Reading the interface between a nanobody and a LysR family regulator

The target is a LysR family transcriptional regulator from Spirochaetales, possibly just one domain of it. The site is mostly helical, taking in a stretch near the start of the chain, another toward its end, and a few loop residues.

Target sequence: MDLDHRFGVRFTLKGSCGPFFGPGVVRLLCHIRSGLSLNKAAREMRMAYSKAWRIVKEAEKEFGFPLLESSIGGRDGGGSRLTSRGESVLDAYLLIEHQLLETAQRLYDQQLEPLLNPPK

Starting nanobody: QVQLVESGGGSVQAGGSLRLSCAASGSPLNNYIVGWFRQAPGKEREGVAALWGRFGITYYADSVKGRFTVSLDNAKNTVYLQMNSLKPEDTALYYCAADLGTFGIGLRPDDYDYWGQGTQVTVSA

The predicted pose of the binder on its target:
Amino acid sequence: MDLDHRFGVRFTLKGSCGPFFGPGVVRLLCHIRSGLSLNKAAREMRMAYSKAWRIVKEAEKEFGFPLLESSIGGRDGGGSRLTSRGESVLDAYLLIEHQLLETAQRLYDQQLEPLLNPPK
Amino acid sequence: QVQLVESGGGSVQAGGSLRLSCAASGSPLNNYIVGWFRQAPGKEREGVAALWGRFGITYYADSVKGRFTVSLDNAKNTVYLQMNSLKPEDTALYYCAADLGTFGIGLRPDDYDYWGQGTQVTVSA
């Protein structure tokens, strides 16, 4: 049974002004970790560069530490890579999301799926 | 951006083994979930196995559990699909694909952004 066909789970950290770290910014950071500049990562997500910059800066403000650092030779203004703490936060988020999905699948199988597909 | 090239396909008798390779360039596969998919003539593309290299998490379709194993060699930036105890119904064009993992590990083709060209596997009765 394919978990992703029947439901989804979103994990979003809330800060002082509402959500600040969730699937969107996480995907942006994953693109940067894969080798893209911030500008190219934003373009890949069909997101304005100014928005991408703003959501990363808001997340840095809420965490209290930088997520991105300048790489050597960043001539296009997007020569950035994740900081060590940025890597750690990203990995923690992805593992939390994975566990939430596993738990949700177990609960769905126990509590909802039998109501939708009762045994004979 | 990552580019993927599959290899290792071929013809084998039922009960035999093959190992497929998915060599990547442009980005380390450790940053991705790598999935193996297959498509038999006249059928929809289906997920076979997936590996989240950074975390060592794997996921297999029920039809291949215990027979297929996915693994990653970071030094070669290559993911392997070891296929044992092959059956005629395993005959298909096999693809590797990569996803950044923001929706979790899974076997849905629509979740994967980067695709190889495919390698043919044919299993004779």
């Amino acid at each position: 049974m394919d978990l992703d066909h029947r439901f989804g789970v979103r994990f979003t950290l809330k800060g002082s002004c509402g959500p600040f770290f969730g699937p969107g910014v996480v995907r942006l950071l994953c693109h940067i970790r894969s080798g893209l500049s911030l500008n190219k990562a934003a373009r890949e997500m069909r997101m304005a560069y100014s928005k991408a910059w703003r959501i990363v800066k808001e997340a840095e403000k809420e965490f209290g530490f930088p997520l991105l650092e300048s790489s050597i030779g960043g001539r296009d203004g997007g020569g950035s890579r994740l900081t060590s703490r940025g890597e750690s936060v990203l990995d923690a988020y992805l593992l939390i999301e994975h566990q939430l999905l596993e738990t949700a699948q177990r609960l769905y199988d126990q509590q909802l799926e039998p109501l939708l597909n009762p045994p004979k | 951006q990552v580019q993927l090239v599959e290899s290792g396909g071929g013809s084998v008798q039922a009960g035999g083994s093959l190992r497929l390779s998915c060599a990547a360039s442009g980005s380390p596969l450790n940053n991705y979930i790598v999935g193996w998919f297959r498509q038999a003539p006249g059928k929809e593309r289906e997920g076979v196995a997936a590996l989240w290299g950074r975390f060592g998490i794997t996921y297999y379709a029920d039809s291949v559990k215990g027979r297929f194993t996915v693994s990653l060699d970071n030094a070669k930036n290559t993911v392997y699909l070891q296929m044992n105890s092959l059956k005629p119904e395993d005959t298909a064009l096999y693809y590797c694909a990569a996803d950044l993992g923001t929706f979790g590990i899974g076997l849905r083709p629509d979740d994967y952004d980067y695709w190889g060209q495919g390698t043919q596997v044919t299993v004779s009765a």

Every structure and every verdict on binding here comes from computation, with no experiment behind it. Residues are numbered sequentially along each chain, without an antibody numbering scheme. Each variant mutates the running best, initially the starting nanobody, and is compared with it.

Q: What does D113→E in the binder's CDR3 do?

A: Predicted binding is about the same. D113 forms a salt bridge with target R27, whereas the longer glutamate loses it and sits near the like-charged target E44. Binder Q1 gains a contact with target L36, which may compensate. The running best is unchanged.

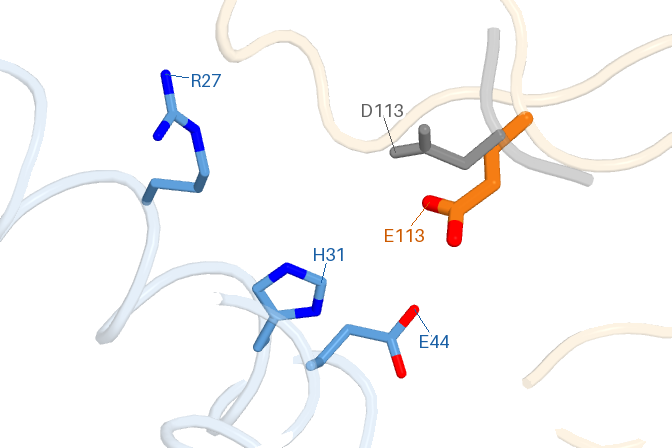
D113→E with target R27, H31 and E44; in close-ups the old side chain is gray, the new one orange and the target's residues blue. In every panel, a dashed line is a polar contact in that particular model; a bond that most other predictions lack is treated as absent in the text.

Q: How does the binder fare with I57→S in CDR2 and D99→E in CDR3?

A: It is predicted to bind far worse, and is dropped. I57 rests against target H98, while D99 has no steady partner. The variant cannot be placed reliably on the target. Serine may offer H98 too little nonpolar surface, but either mutation could be responsible.

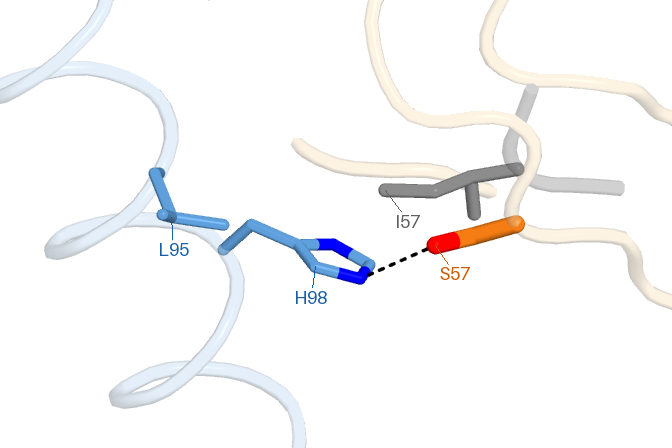
I57→S with target L95 and H98.

Q: What follows from W52→I in CDR2?

A: The predicted effect is strongly negative. The tryptophan lies against target L94 and H98, and with isoleucine no dependable binding mode emerges. Both are hydrophobic, so the broad, flat ring is probably what matters. W52 stays.

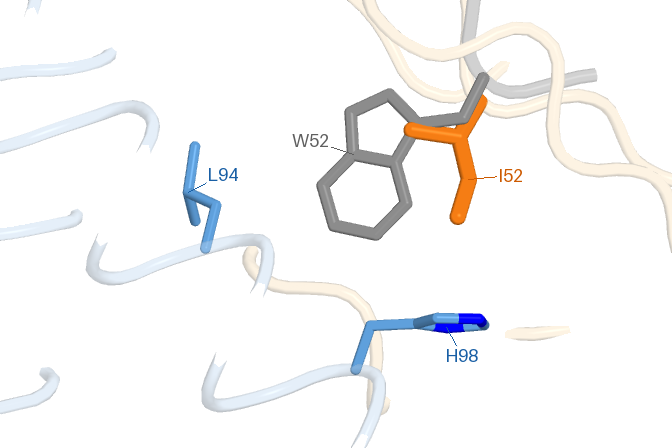
W52→I with target L94 and H98.

Q: What about N31→H in CDR1 with L100→D in CDR3?

A: This variant is predicted to bind much worse and is set aside. Binder N31 touches target R33 and hydrogen-bonds to its backbone, and L100 nestles against target C30 and H31. The variant's placement is uncertain. Burying a charge where leucine sits is plausibly costly, though the new histidine may also contribute.

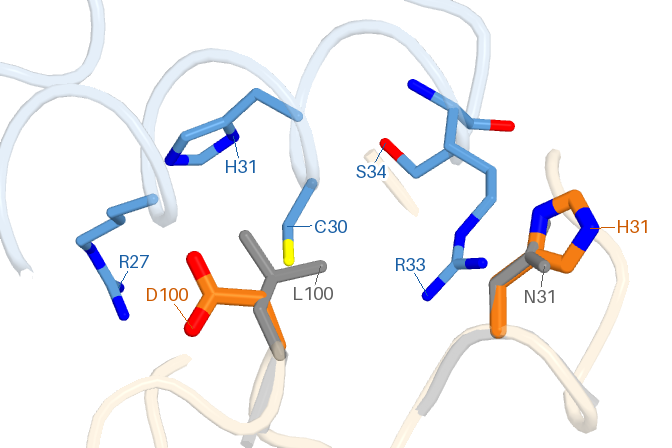
L100→D and N31→H, with the variant laid onto the earlier design's pose, beside target R27, C30, H31, R33 and S34.

Q: How do G101→V and F103→S in CDR3 compare?

A: The prediction hardly moves, so neither is kept. Binder G101 grazes target L94 and E97, and valine grazes R27 instead. F103 brushes target R27, E97 and L101, and serine only L101. Target S34 exchanges its contact with binder Y32 for one with L100. Both mutated positions appear peripheral.

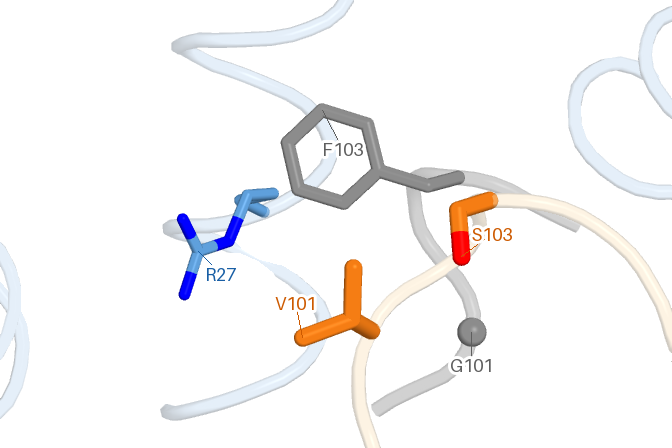
F103→S and G101→V with target R27.

Q: What happens with R54→N and Y59→P in CDR2, plus G101→F in CDR3?

A: The predicted effect is heavily negative, and the variant is discarded. R54 lies against target R33, despite their like charges, and forms a salt bridge with target D91. Y59 and G101 only skim the target. No trustworthy complex emerges. The missing charge, a proline distorting the strand or crowding by phenylalanine could each explain it.

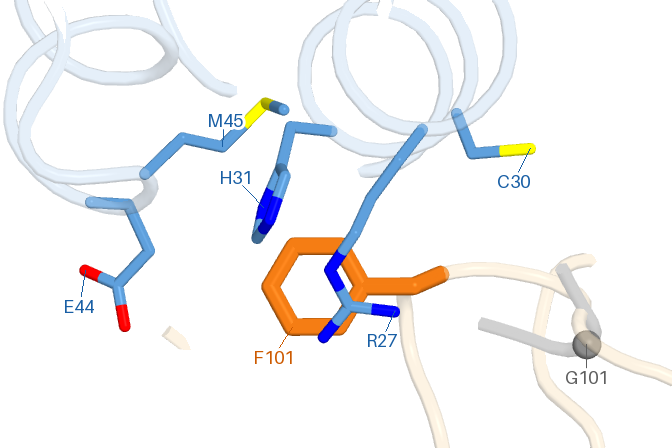
G101→F, with the variant laid onto the earlier design's pose, beside target R27, C30, H31, E44 and M45.

Q: What comes of L100→D, T102→G and R108→Q, all in CDR3?

A: The binder is predicted to bind far worse. Originally L100 covers target C30 and H31, T102 touches and hydrogen-bonds to target R27, and R108 meets target D4. The variant has no reliable placement and is dropped. Both variants carrying D100 fare badly, which casts suspicion on it without isolating it.

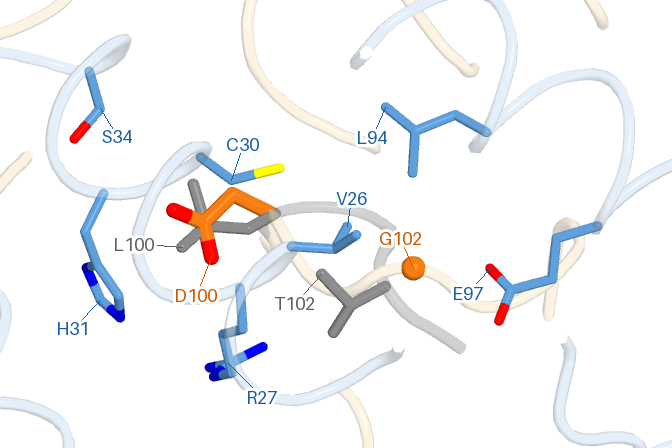
T102→G and L100→D, with the variant laid onto the earlier design's pose, beside target V26, R27, C30, H31, S34, L94 and E97.

Q: What is the effect of W52→V with I57→A in CDR2?

A: Predicted binding is much worse. Both original side chains lean on target H98, with W52 also covering L94, and the smaller pair yields no convincing complex. Losing tryptophan could be enough, given W52→I, so little is learned about alanine. Neither is kept.

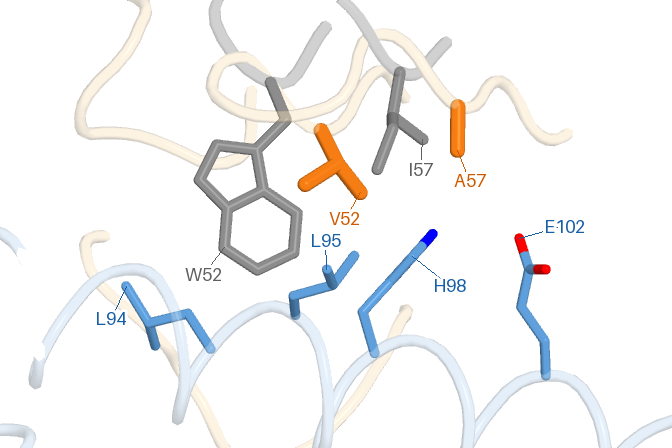
I57→A and W52→V with target L94, L95, H98 and E102.

Q: How does Y59→W in CDR2 do alongside D113→E in CDR3?

A: The predicted effect is positive, and this becomes the running best. Y59 merely brushes target M1, but tryptophan lies against target H98 and hydrogen-bonds to target E102. E113 keeps the salt bridge with target R27 this time, though it again nears E44. Binder N31 loses its hydrogen bond to the target R33 backbone. Since D113→E alone changes little, tryptophan is the likelier source of the gain.

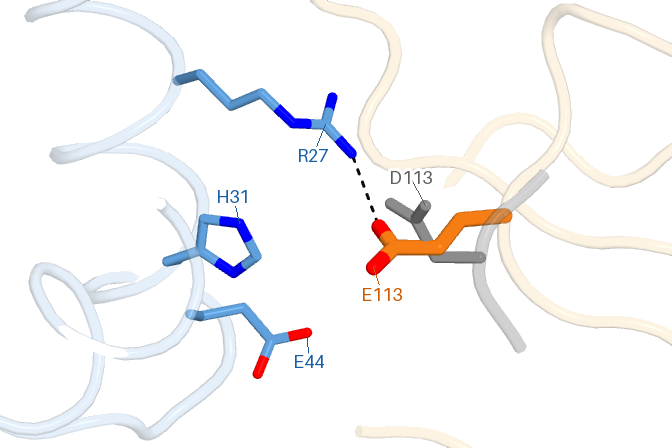
D113→E with target R27, H31 and E44.

Q: What does N31→F in CDR1 do?

A: The variant is predicted to bind worse, so asparagine stays. Both side chains touch target R33, and the contacts do not explain the decline.

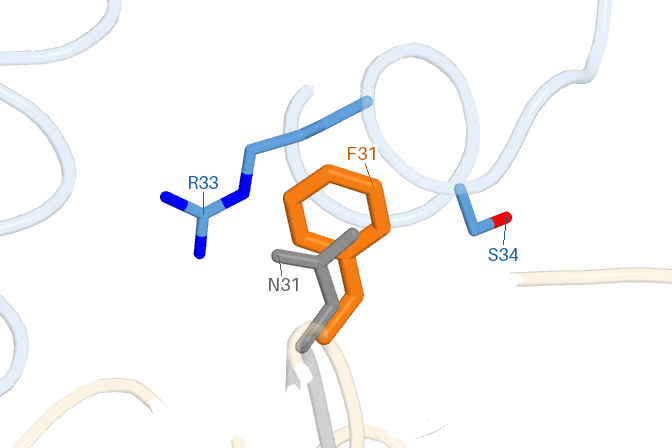
N31→F with target R33 and S34.

Q: How does T102→W in CDR3 fare?

A: Its predicted effect is negative, and it is not kept. Tryptophan touches target R27 and C30 as threonine does, but loses the hydrogen bond to R27. The salt bridges that binder D99 and E113 make with R27 in the running best also vanish. The bulky ring probably disturbs the polar network around this arginine.

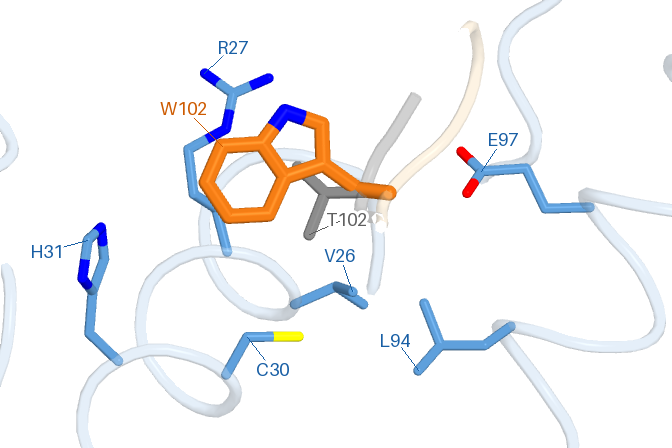
T102→W with target V26, R27, C30, H31, L94 and E97.

Q: What about I105→L in CDR3?

A: This variant is predicted to bind better and becomes the running best. Isoleucine contacts target L101, while leucine reaches target E102 as well. The two are equal in size, so branching farther from the backbone likely fits this helix surface more closely.

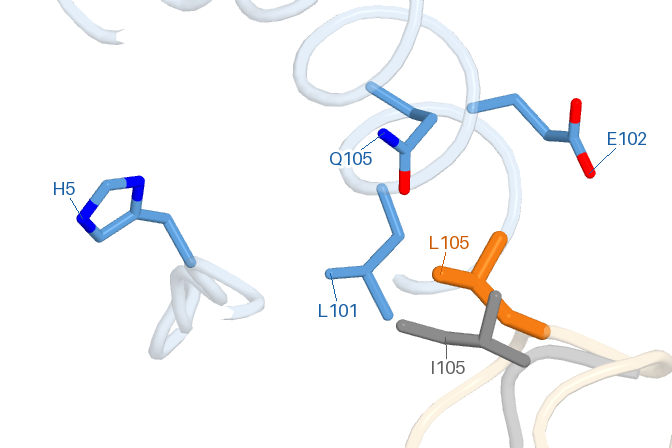
I105→L with target H5, L101, E102 and Q105.

Q: What follows from N31→T in CDR1, with F103→K and D110→E in CDR3?

A: The predicted effect is positive, and all three enter the running best. Threonine keeps asparagine's contact with target R33 and adds S34. K103, like phenylalanine, only skims target E97 and L101. E110 retains the salt bridge with target R6 and also lies against it, perhaps through its greater reach. Binder R108 gains a hydrogen bond to the target F7 backbone. The credit cannot be assigned to one mutation.

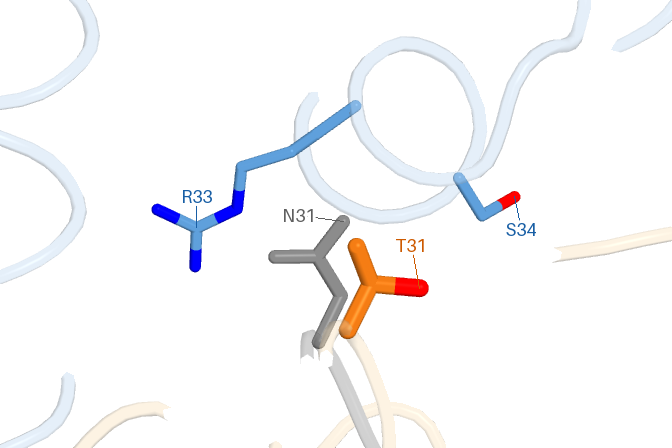
N31→T with target R33 and S34.

Q: How does the binder do with S27→T in CDR1, F55→I in CDR2 and L100→V in CDR3?

A: It is predicted to bind far worse, and the variant is dropped. T27 preserves serine's hydrogen bond to the target S34 backbone. V100 keeps leucine's contacts with target C30 and H31 and adds R27. F55 covers target D91, L94 and L95, but isoleucine just grazes D91 and L95. Binder E110 also loses its hold on target R6. The missing aromatic ring is a plausible cause, though it is not isolated.

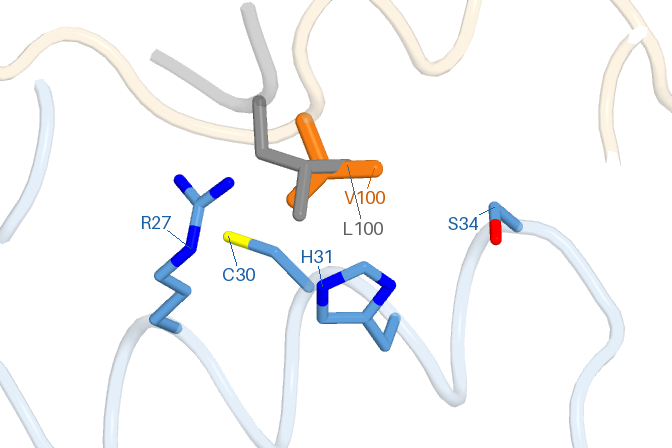
L100→V with target R27, C30, H31 and S34.

Q: What does S27→H in CDR1 change?

A: The predicted effect is neutral, so serine stays. Histidine keeps the hydrogen bond to the target S34 backbone and adds a contact with L36, while binder T31 loses touch with target R33. Gain and loss may cancel.

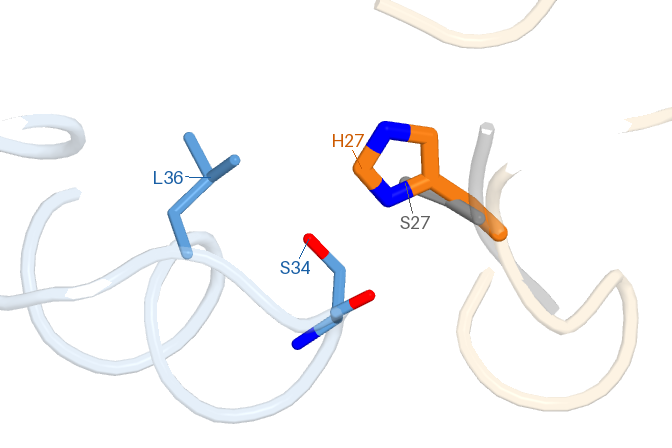
S27→H with target S34 and L36.

Q: What comes of W52→F in CDR2 with T102→S in CDR3?

A: Predicted binding is much worse, and neither is kept. Phenylalanine only brushes target L94, where tryptophan covers L94 and H98. Serine still hydrogen-bonds to target R27 but lacks threonine's snug fit against R27 and C30. Binder T31 also parts from target R33 and S34. Both replacements may be too small, and their shares cannot be separated.

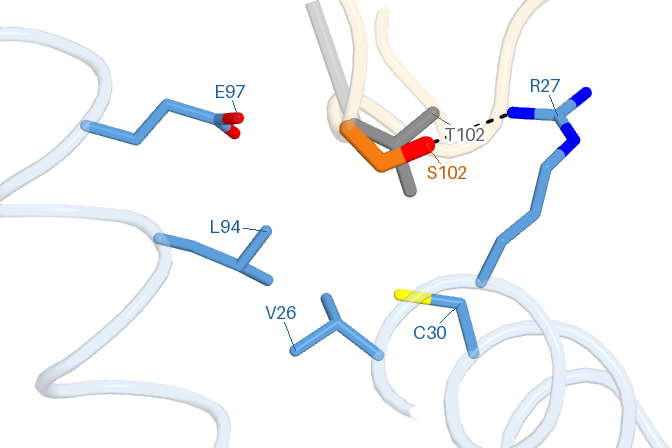
T102→S with target V26, R27, C30, L94 and E97.

Q: How does G104→D in CDR3 fare?

A: The variant is predicted to bind worse, so glycine stays. The G104 backbone hydrogen-bonds to target H98, whereas aspartate only grazes target L101. Hydrogen bonds from binder W59 to target E102 and from binder R108 to target F7 disappear, and binder E110 no longer lies against target R6. These scattered losses suggest that adding this side chain shifts the loop.

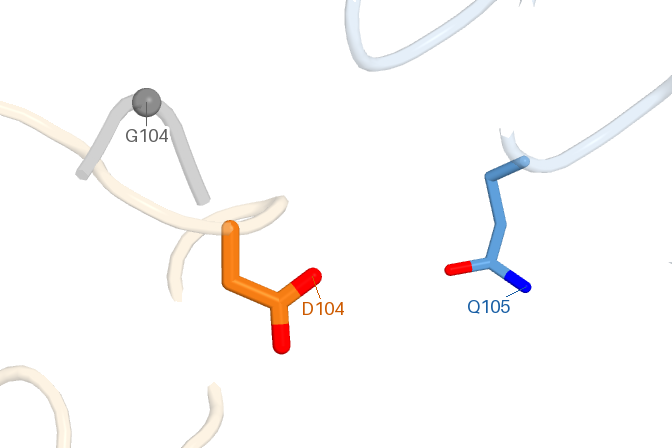
G104→D, with the old binder laid onto the new pose, beside target Q105.

Q: What is the effect of Y32→F in CDR1?

A: Predicted binding is essentially unchanged. Either ring rests against target S34, so the hydroxyl seems dispensable. The running best keeps tyrosine.

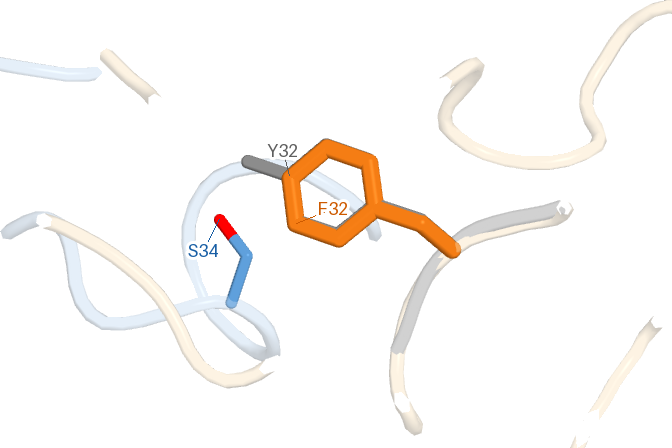
Y32→F with target S34.

The best design overall carries N31→T, Y59→W, F103→K, I105→L, D110→E and D113→E. It is predicted to bind far better than the starting nanobody, with a confidently modelled interface.

Final sequence: QVQLVESGGGSVQAGGSLRLSCAASGSPLNTYIVGWFRQAPGKEREGVAALWGRFGITWYADSVKGRFTVSLDNAKNTVYLQMNSLKPEDTALYYCAADLGTKGLGLRPEDYEYWGQGTQVTVSA

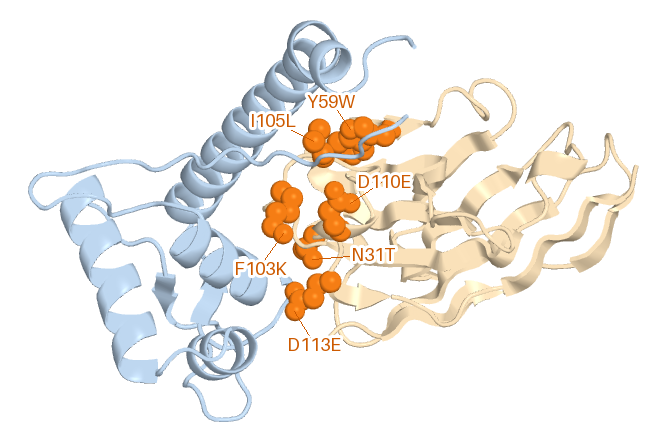
The whole final complex, with the target pale blue, the binder pale orange and side chains that differ from the start as orange spheres.

The predictions favor broad nonpolar cover of the target helix running from D91 to E102. Binder W52, F55, I57 and W59 supply it around target L94, L95 and H98, with the clearest evidence for W52. CDR3 adds leucine at 105 and a backbone hydrogen bond from glycine at 104. On the other helix, the favored design sets binder L100 against target C30 and H31, and surrounds target R27 with T102 and the acidic D99 and E113.

Around the edge, it pairs binder R54 with target E87 and D91, and binder E110 with target R6, while the compact binder T31 meets target R33 and S34. Binder positions 27, 32 and 103 appear more tolerant. The predictions argue against smaller side chains at binder position 52, phenylalanine at 31, tryptophan at 102 and aspartate at 104. Less firmly, since these come only in combinations, they also discourage aspartate at 100 and smaller residues at 55, 57 or 102.